The starting design is a 65-residue minibinder directed at a prenyltransferase from Bifidobacterium pseudolongum.

Target sequence: MRESAARFIEQHARPLELAQYRVFFAEDDPNEVVEALLPFQNADGGFGHALEPDNWNPDSTPITTNDALLRLYDAGALDLNSDTAKRIAQYLLSGAEFDPHAMRWRFAVSGNIDHPHAIWWERHGDGIFGWNPTVSLAAFLVCMHAEGPWETLLAEAFDALEQSGASSGDELTCFMFA

Starting binder: MRYFRAFGIDDPDLEEALDFVDYPGYAAMLKEARLYPDPEERREYAASRIATVLFNRLRRERLLS

Co-folded model of the target and the binder:
């Protein structure tokens, strides 16, 4: 059964999941994951284009950009001095899909409706769903030493998560090794 | 496994691979697949979802061993 799973990945996975698999199981260069992510990255430095397979919006979104960050982190490929990391920070600092009154990035953006997507990507109201993906993105910006309220925002997120007892992996992904 | 032919996946390894992960449900994939009117897009969606589930299971087993 393990061998059949590996063969399926090798025969059918996107180049991205194949690169992640090879980095983890075959000691391939982590840069292969960076390279496999490039087709999903837009000129603004954010990510879209069905990187998240159930959201086909070609425009950059905070959720899809967070997905790219987590894939880079899991592969050991997140180099904070890289052009890739700097471009991601540029997108996040642009103000795109950030609500300055709520101090949150949107979970669901209005453009999702125009492309194939799972129903939870449909924006209702301000499109904000608690701390997802805001805590991870703020943590990344803190690691990048970006100017802004990100340390304060991150502290607020941890206080809120501690009180609620939440244990979501993406809400707990502080980039400790950066 | 014949129901995955609707996604354009006819691979003898798939049935065994799905048993390995105790796959969460064909019905969930069918519900989401309605979002993809193009048959090739449905195939890419299904293959990506299955590959992600298999990778996560293989990684979890290695980390626990």

The binder's fourth helix supplies most of the contacts, laying I50, L54, F55 and L58 against the target's N-terminal helices. Its second helix lies along target M1 to F8, while its third helix and the following loop reach target W56 and P116 to W120. All structures and outcomes here are computed predictions, not measurements. Each variant is compared with its parent, the best design so far.

## I50→V/R59→M

Binder I50 rests on target F8, and binder R59 lies against target F24 while forming a salt bridge with target D74. What happens with I50→V/R59→M?

Predicted affinity falls, and the parent stays. The variant cannot be placed reliably on the target. Valine offers less nonpolar surface and methionine cannot form a salt bridge, so either could be responsible.

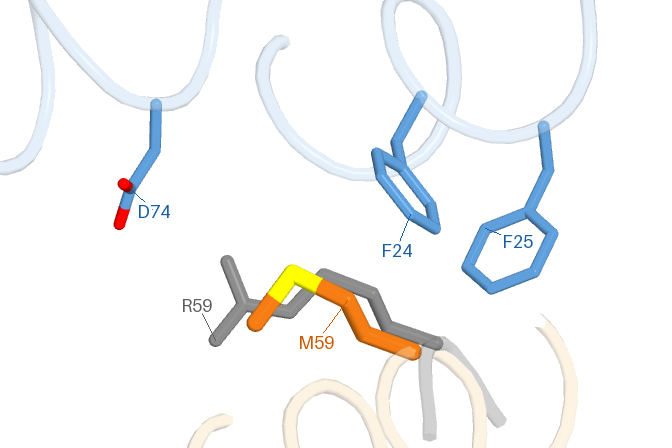
R59→M beside target F24, F25 and D74, with the old side chain gray, the new one orange and target residues blue. Dashes in these pictures mark polar contacts in a single prediction; the discussion ignores those that don't recur across predictions.

## S48→A

Binder S48 sits against target R14 and P53. What does S48→A, which removes only a hydroxyl, do?

It is predicted to improve binding and is carried forward. Alanine keeps both neighbours, and binder A51 now reaches target E17. The serine had no hydrogen bond to the target, so a small, helix-favoring nonpolar residue probably suits this spot better.

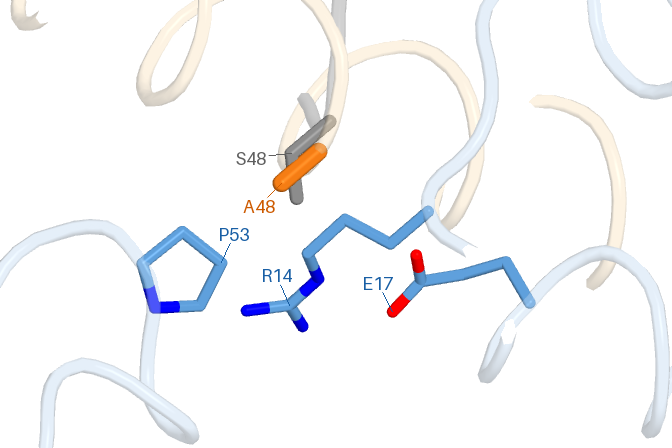
S48→A with target R14, E17 and P53.

## R49→E/L58→F

Binder R49 touches target P53, while binder L58 nestles among target R2, A5 and F25. How does R49→E/L58→F fare?

The variant is expected to be a weaker binder and is dropped. No dependable pose emerges. Glutamate brings negative charge near target E52 and D54, and phenylalanine may be too bulky, but their effects cannot be separated.

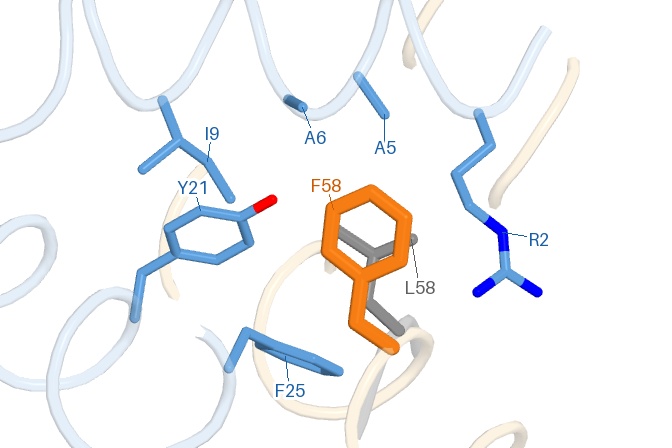
L58→F among target R2, A5, A6, I9, Y21 and F25.

## A51→E/L54→Q

Binder A51 contacts target A13 and E17, and binder L54 lies on target A5, F8 and I9. What follows from A51→E/L54→Q?

Predicted affinity falls sharply, so the parent stands. The binder's position becomes uncertain. Plausibly, glutamate is repelled by target E17, glutamine is too polar for a hydrophobic patch, or both.

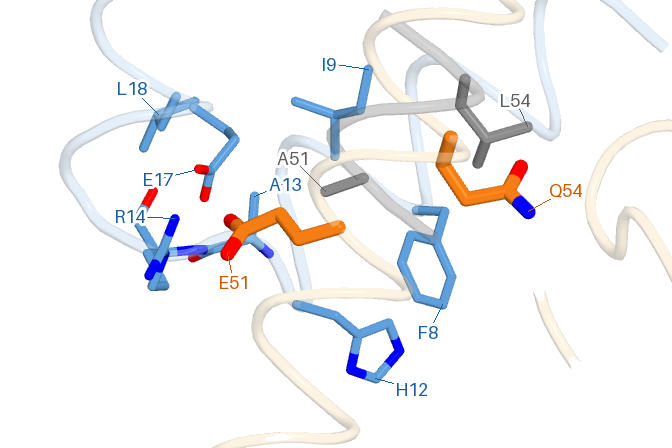
A51→E/L54→Q, laid onto the parent's pose, with target F8, I9, H12, A13, R14, E17 and L18.

## L54→W

Binder L54 again starts on target A5, F8 and I9. What is the effect of L54→W alone?

The modelled interface deteriorates severely, and the substitution is discarded. There is no trustworthy pose to inspect, but the indole ring is probably too large. Together with the glutamine variant, this suggests that both size and nonpolar character matter here.

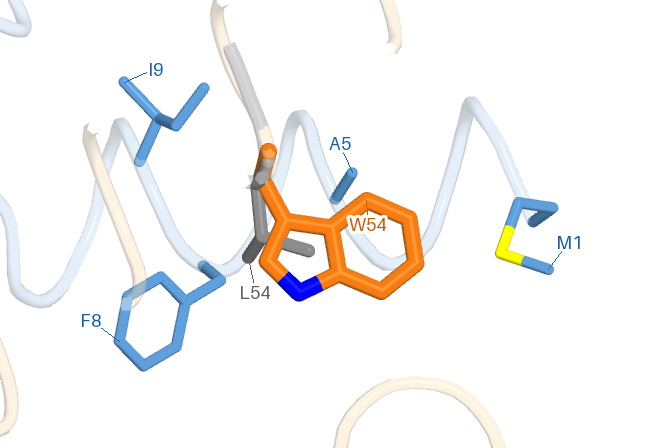
L54→W near target M1, A5, F8 and I9.

## L58→F/R59→Q

Binder L58 meets target R2, A5 and F25, while binder R59 touches target F24 and pairs with target D74. Where does L58→F/R59→Q lead?

It is predicted to impair binding greatly and is not kept. Again the binding position is unresolved. Both variants with F58 have lost ground, as have both without R59. Crowding and a missing salt bridge are reasonable suspects, though neither substitution is tested alone.

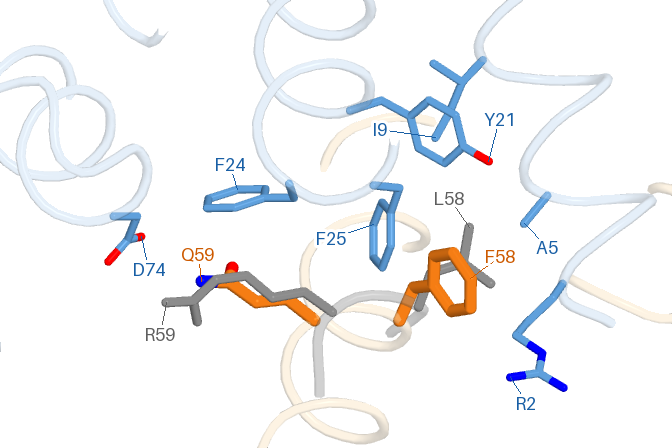
L58→F/R59→Q with target R2, A5, I9, Y21, F24, F25 and D74.

## T52→S

Binder T52 only grazes target E17 and R71. What comes of T52→S?

Predicted affinity is essentially unchanged, and the parent remains. Serine still brushes target E17, suggesting that threonine's methyl group contributes little.

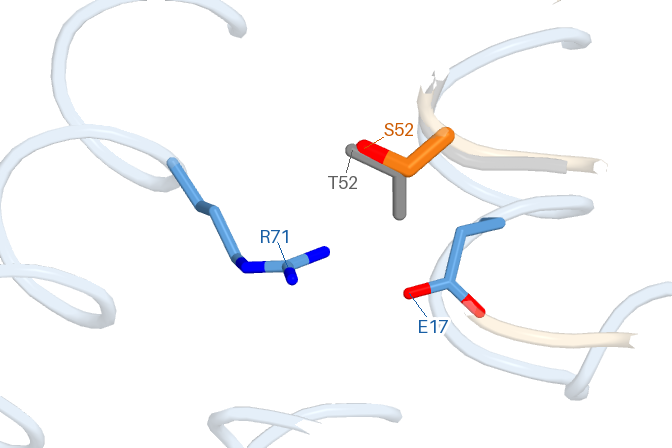
T52→S beside target E17 and R71.

## Y3→R/Y45→H

Binder Y3 has no lasting contact with the target, whereas binder Y45 leans on target P53 and D54. How does Y3→R/Y45→H compare?

Predicted affinity rises, and both substitutions enter the parent. R3 also makes no lasting contact. H45 touches target P53 and W56, and binder R49 gains a salt bridge to target D54. The smaller ring may make room for that pairing, although an indirect contribution from R3 cannot be excluded.

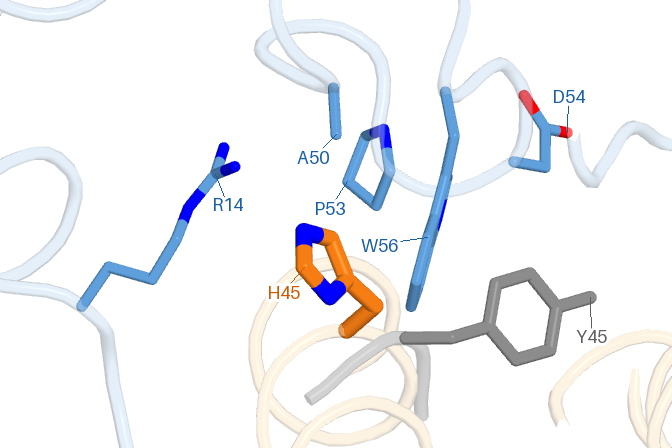
Y45→H with target R14, A50, P53, D54 and W56.

## E16→D/A51→S

Binder E16 hydrogen-bonds to target S4 and the backbone of target M1, and binder A51 adjoins target A13 and E17. What does E16→D/A51→S do?

Predicted binding holds about level, so neither is adopted. The shorter aspartate hardly reaches target M1 and S4, serine keeps alanine's neighbours, and binder R43 loses a hydrogen bond to target H12. These hydrogen bonds seem to matter little, unless serine compensates.

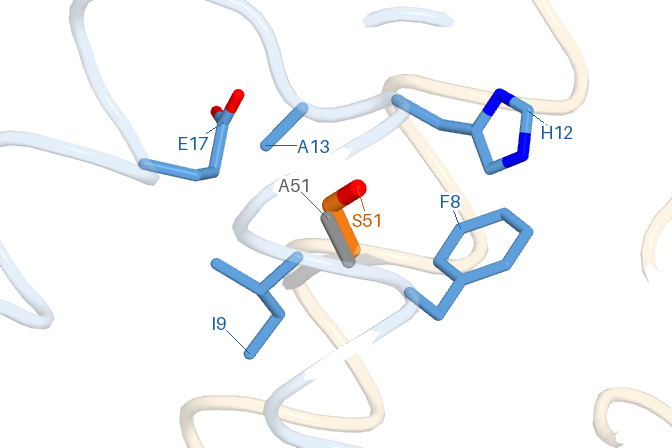
A51→S among target F8, I9, H12, A13 and E17.

## D13→E/F55→L

Binder D13 touches target S4 and forms a salt bridge with target R7. Binder F55 sits among target Q20, Y21, F24 and F25. What is the result of D13→E/F55→L?

The pair is predicted to diminish binding and is set aside. E13 makes no sustained contact, and binder D11 and E16 lose hydrogen bonds to target H12 and M1, respectively. L55 picks up target I9 and E17 but gives up target F25. The lost salt bridge, the lost aromatic packing or both could explain the decline.

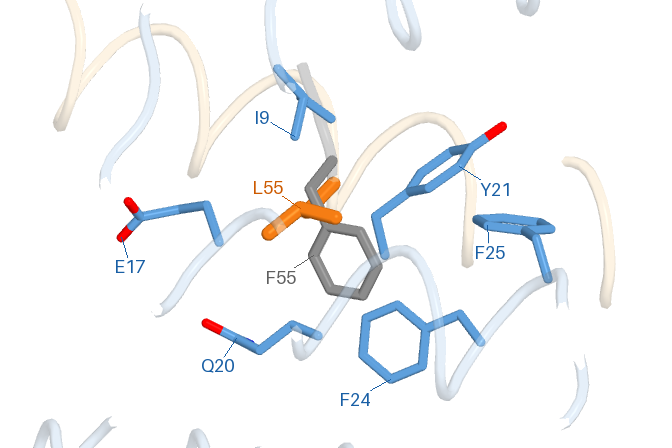
F55→L with target I9, E17, Q20, Y21, F24 and F25.

## Y36→F/A51→P

Binder Y36 lies on target W56 and P116, and binder A51 on target A13 and E17. How does Y36→F/A51→P turn out?

The modelled interface improves, making this the new parent. F36 keeps tyrosine's contacts, so the hydroxyl appears dispensable. P51 adds target F8 to its neighbours, and binder E44 gains target W56. Proline often disrupts helices, but here its ring may fill out the nonpolar surface. Neither substitution can be credited alone.

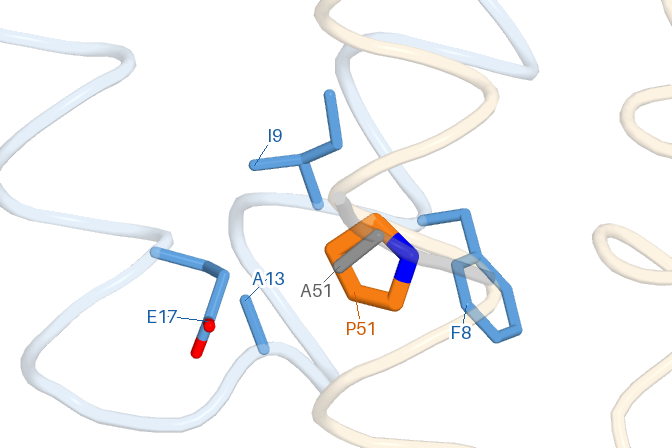
A51→P with target F8, I9, A13 and E17.

## L35→Q

Binder L35 touches target A118. What happens with L35→Q?

This substitution is predicted to boost binding and is retained. Glutamine keeps target A118, adds target W120 and hydrogen-bonds to the backbone of target I119. Binder K31 and E32 also settle against target W120. The amide probably helps by satisfying a backbone group that leucine could not.

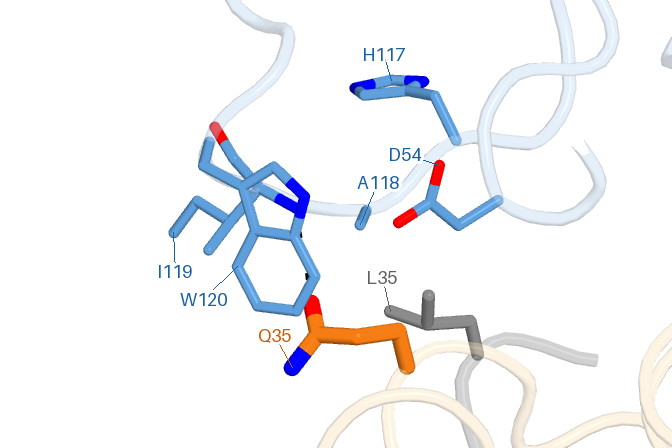
L35→Q with target D54, H117, A118, I119 and W120.

## A17→K/F36→A

Binder A17 faces target S4 and A5, while binder F36 now spans target D54, W56, P116 and H117. What does A17→K/F36→A bring?

The variant is expected to be a much weaker binder, and the parent is kept. No convincing placement is found. Lysine may not fit between the helices, and alanine removes a well-packed ring; either could be costly.

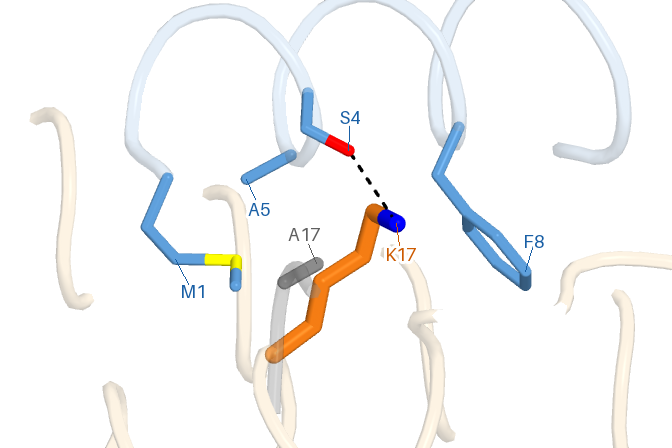
A17→K near target M1, S4, A5 and F8.

## F20→L/T52→N

Binder F20 now contacts target R2, and binder T52 just skims target E17 and R71. How does F20→L/T52→N perform?

Predicted affinity rises, and both are carried forward. L20 rests on target M1, N52 makes firmer contact with target E17, and binder D13 regains target S4. Closer packing at either position may help, but the contacts do not settle which.

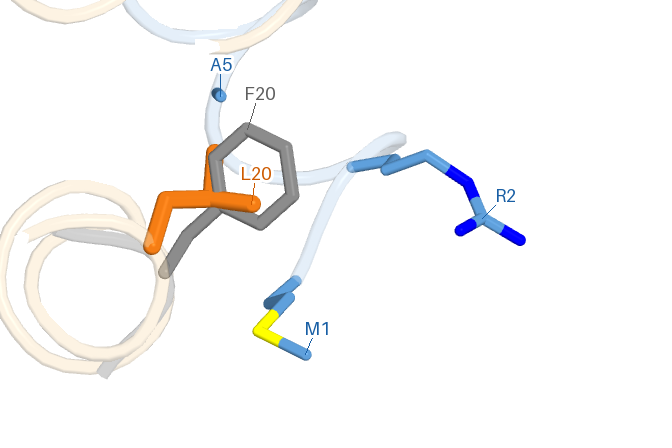
F20→L beside target M1, R2 and A5.

## A17→L

Binder A17 lies against target S4 and A5. What does A17→L do on its own?

Predicted affinity falls steeply, and the parent stays. Leucine adds contact with target F8, but binder E16 loses target S4 and binder L54 loses target A5. The larger side chain probably wedges the helices apart, which would also fit the lysine variant.

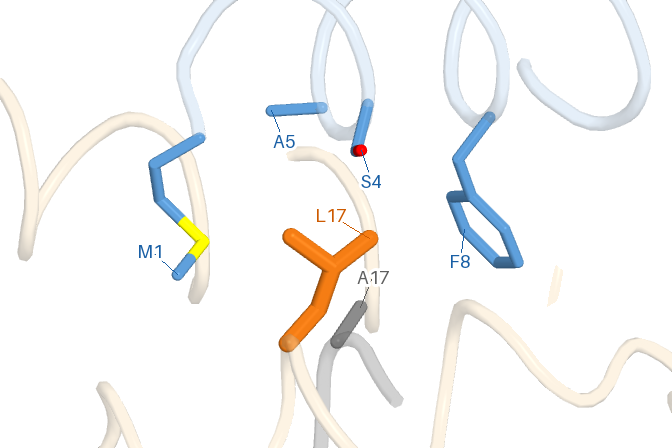
A17→L with target M1, S4, A5 and F8.

## What the predictions favor

The best design carries Y3→R/F20→L/L35→Q/Y36→F/Y45→H/S48→A/A51→P/T52→N. It has a confidently modelled interface and is expected to bind far more strongly than the starting design.

Final binder: MRRFRAFGIDDPDLEEALDLVDYPGYAAMLKEARQFPDPEERREHAAARIPNVLFNRLRRERLLS

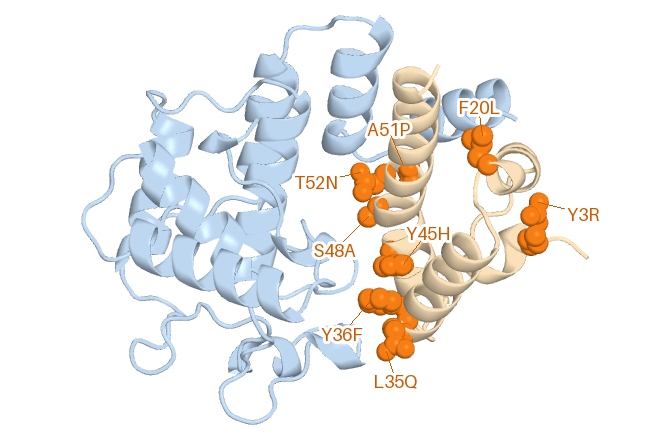
The whole final complex, with the target pale blue, the binder pale orange and side chains that differ from the start as orange spheres.

The predictions favor a closely fitted hydrophobic core on the target's N-terminal helices: binder I50, P51 and L54 around target F8, with binder F55 and L58 toward target Y21, F24 and F25. They favor alanine at binder positions 17 and 48. Around this core, the best design has salt bridges from binder D13, R49, R59 and E61 to target R7, E52/D54, D74 and R2, respectively. Near target W56 and P116 to W120, it uses an aromatic ring at binder 36 and a glutamine at binder 35 that reaches the backbone. Binder H45, L20 and N52 are also favored, though each arrives with another substitution.

The clearest things to avoid are extra bulk at binder 17 and 54. On the less certain evidence of paired substitutions, the predictions also disfavor acidic residues at binder 49 or 51, a polar residue at 54, phenylalanine at 58, and loss of the arginine at 59 or the rings at 36 and 55.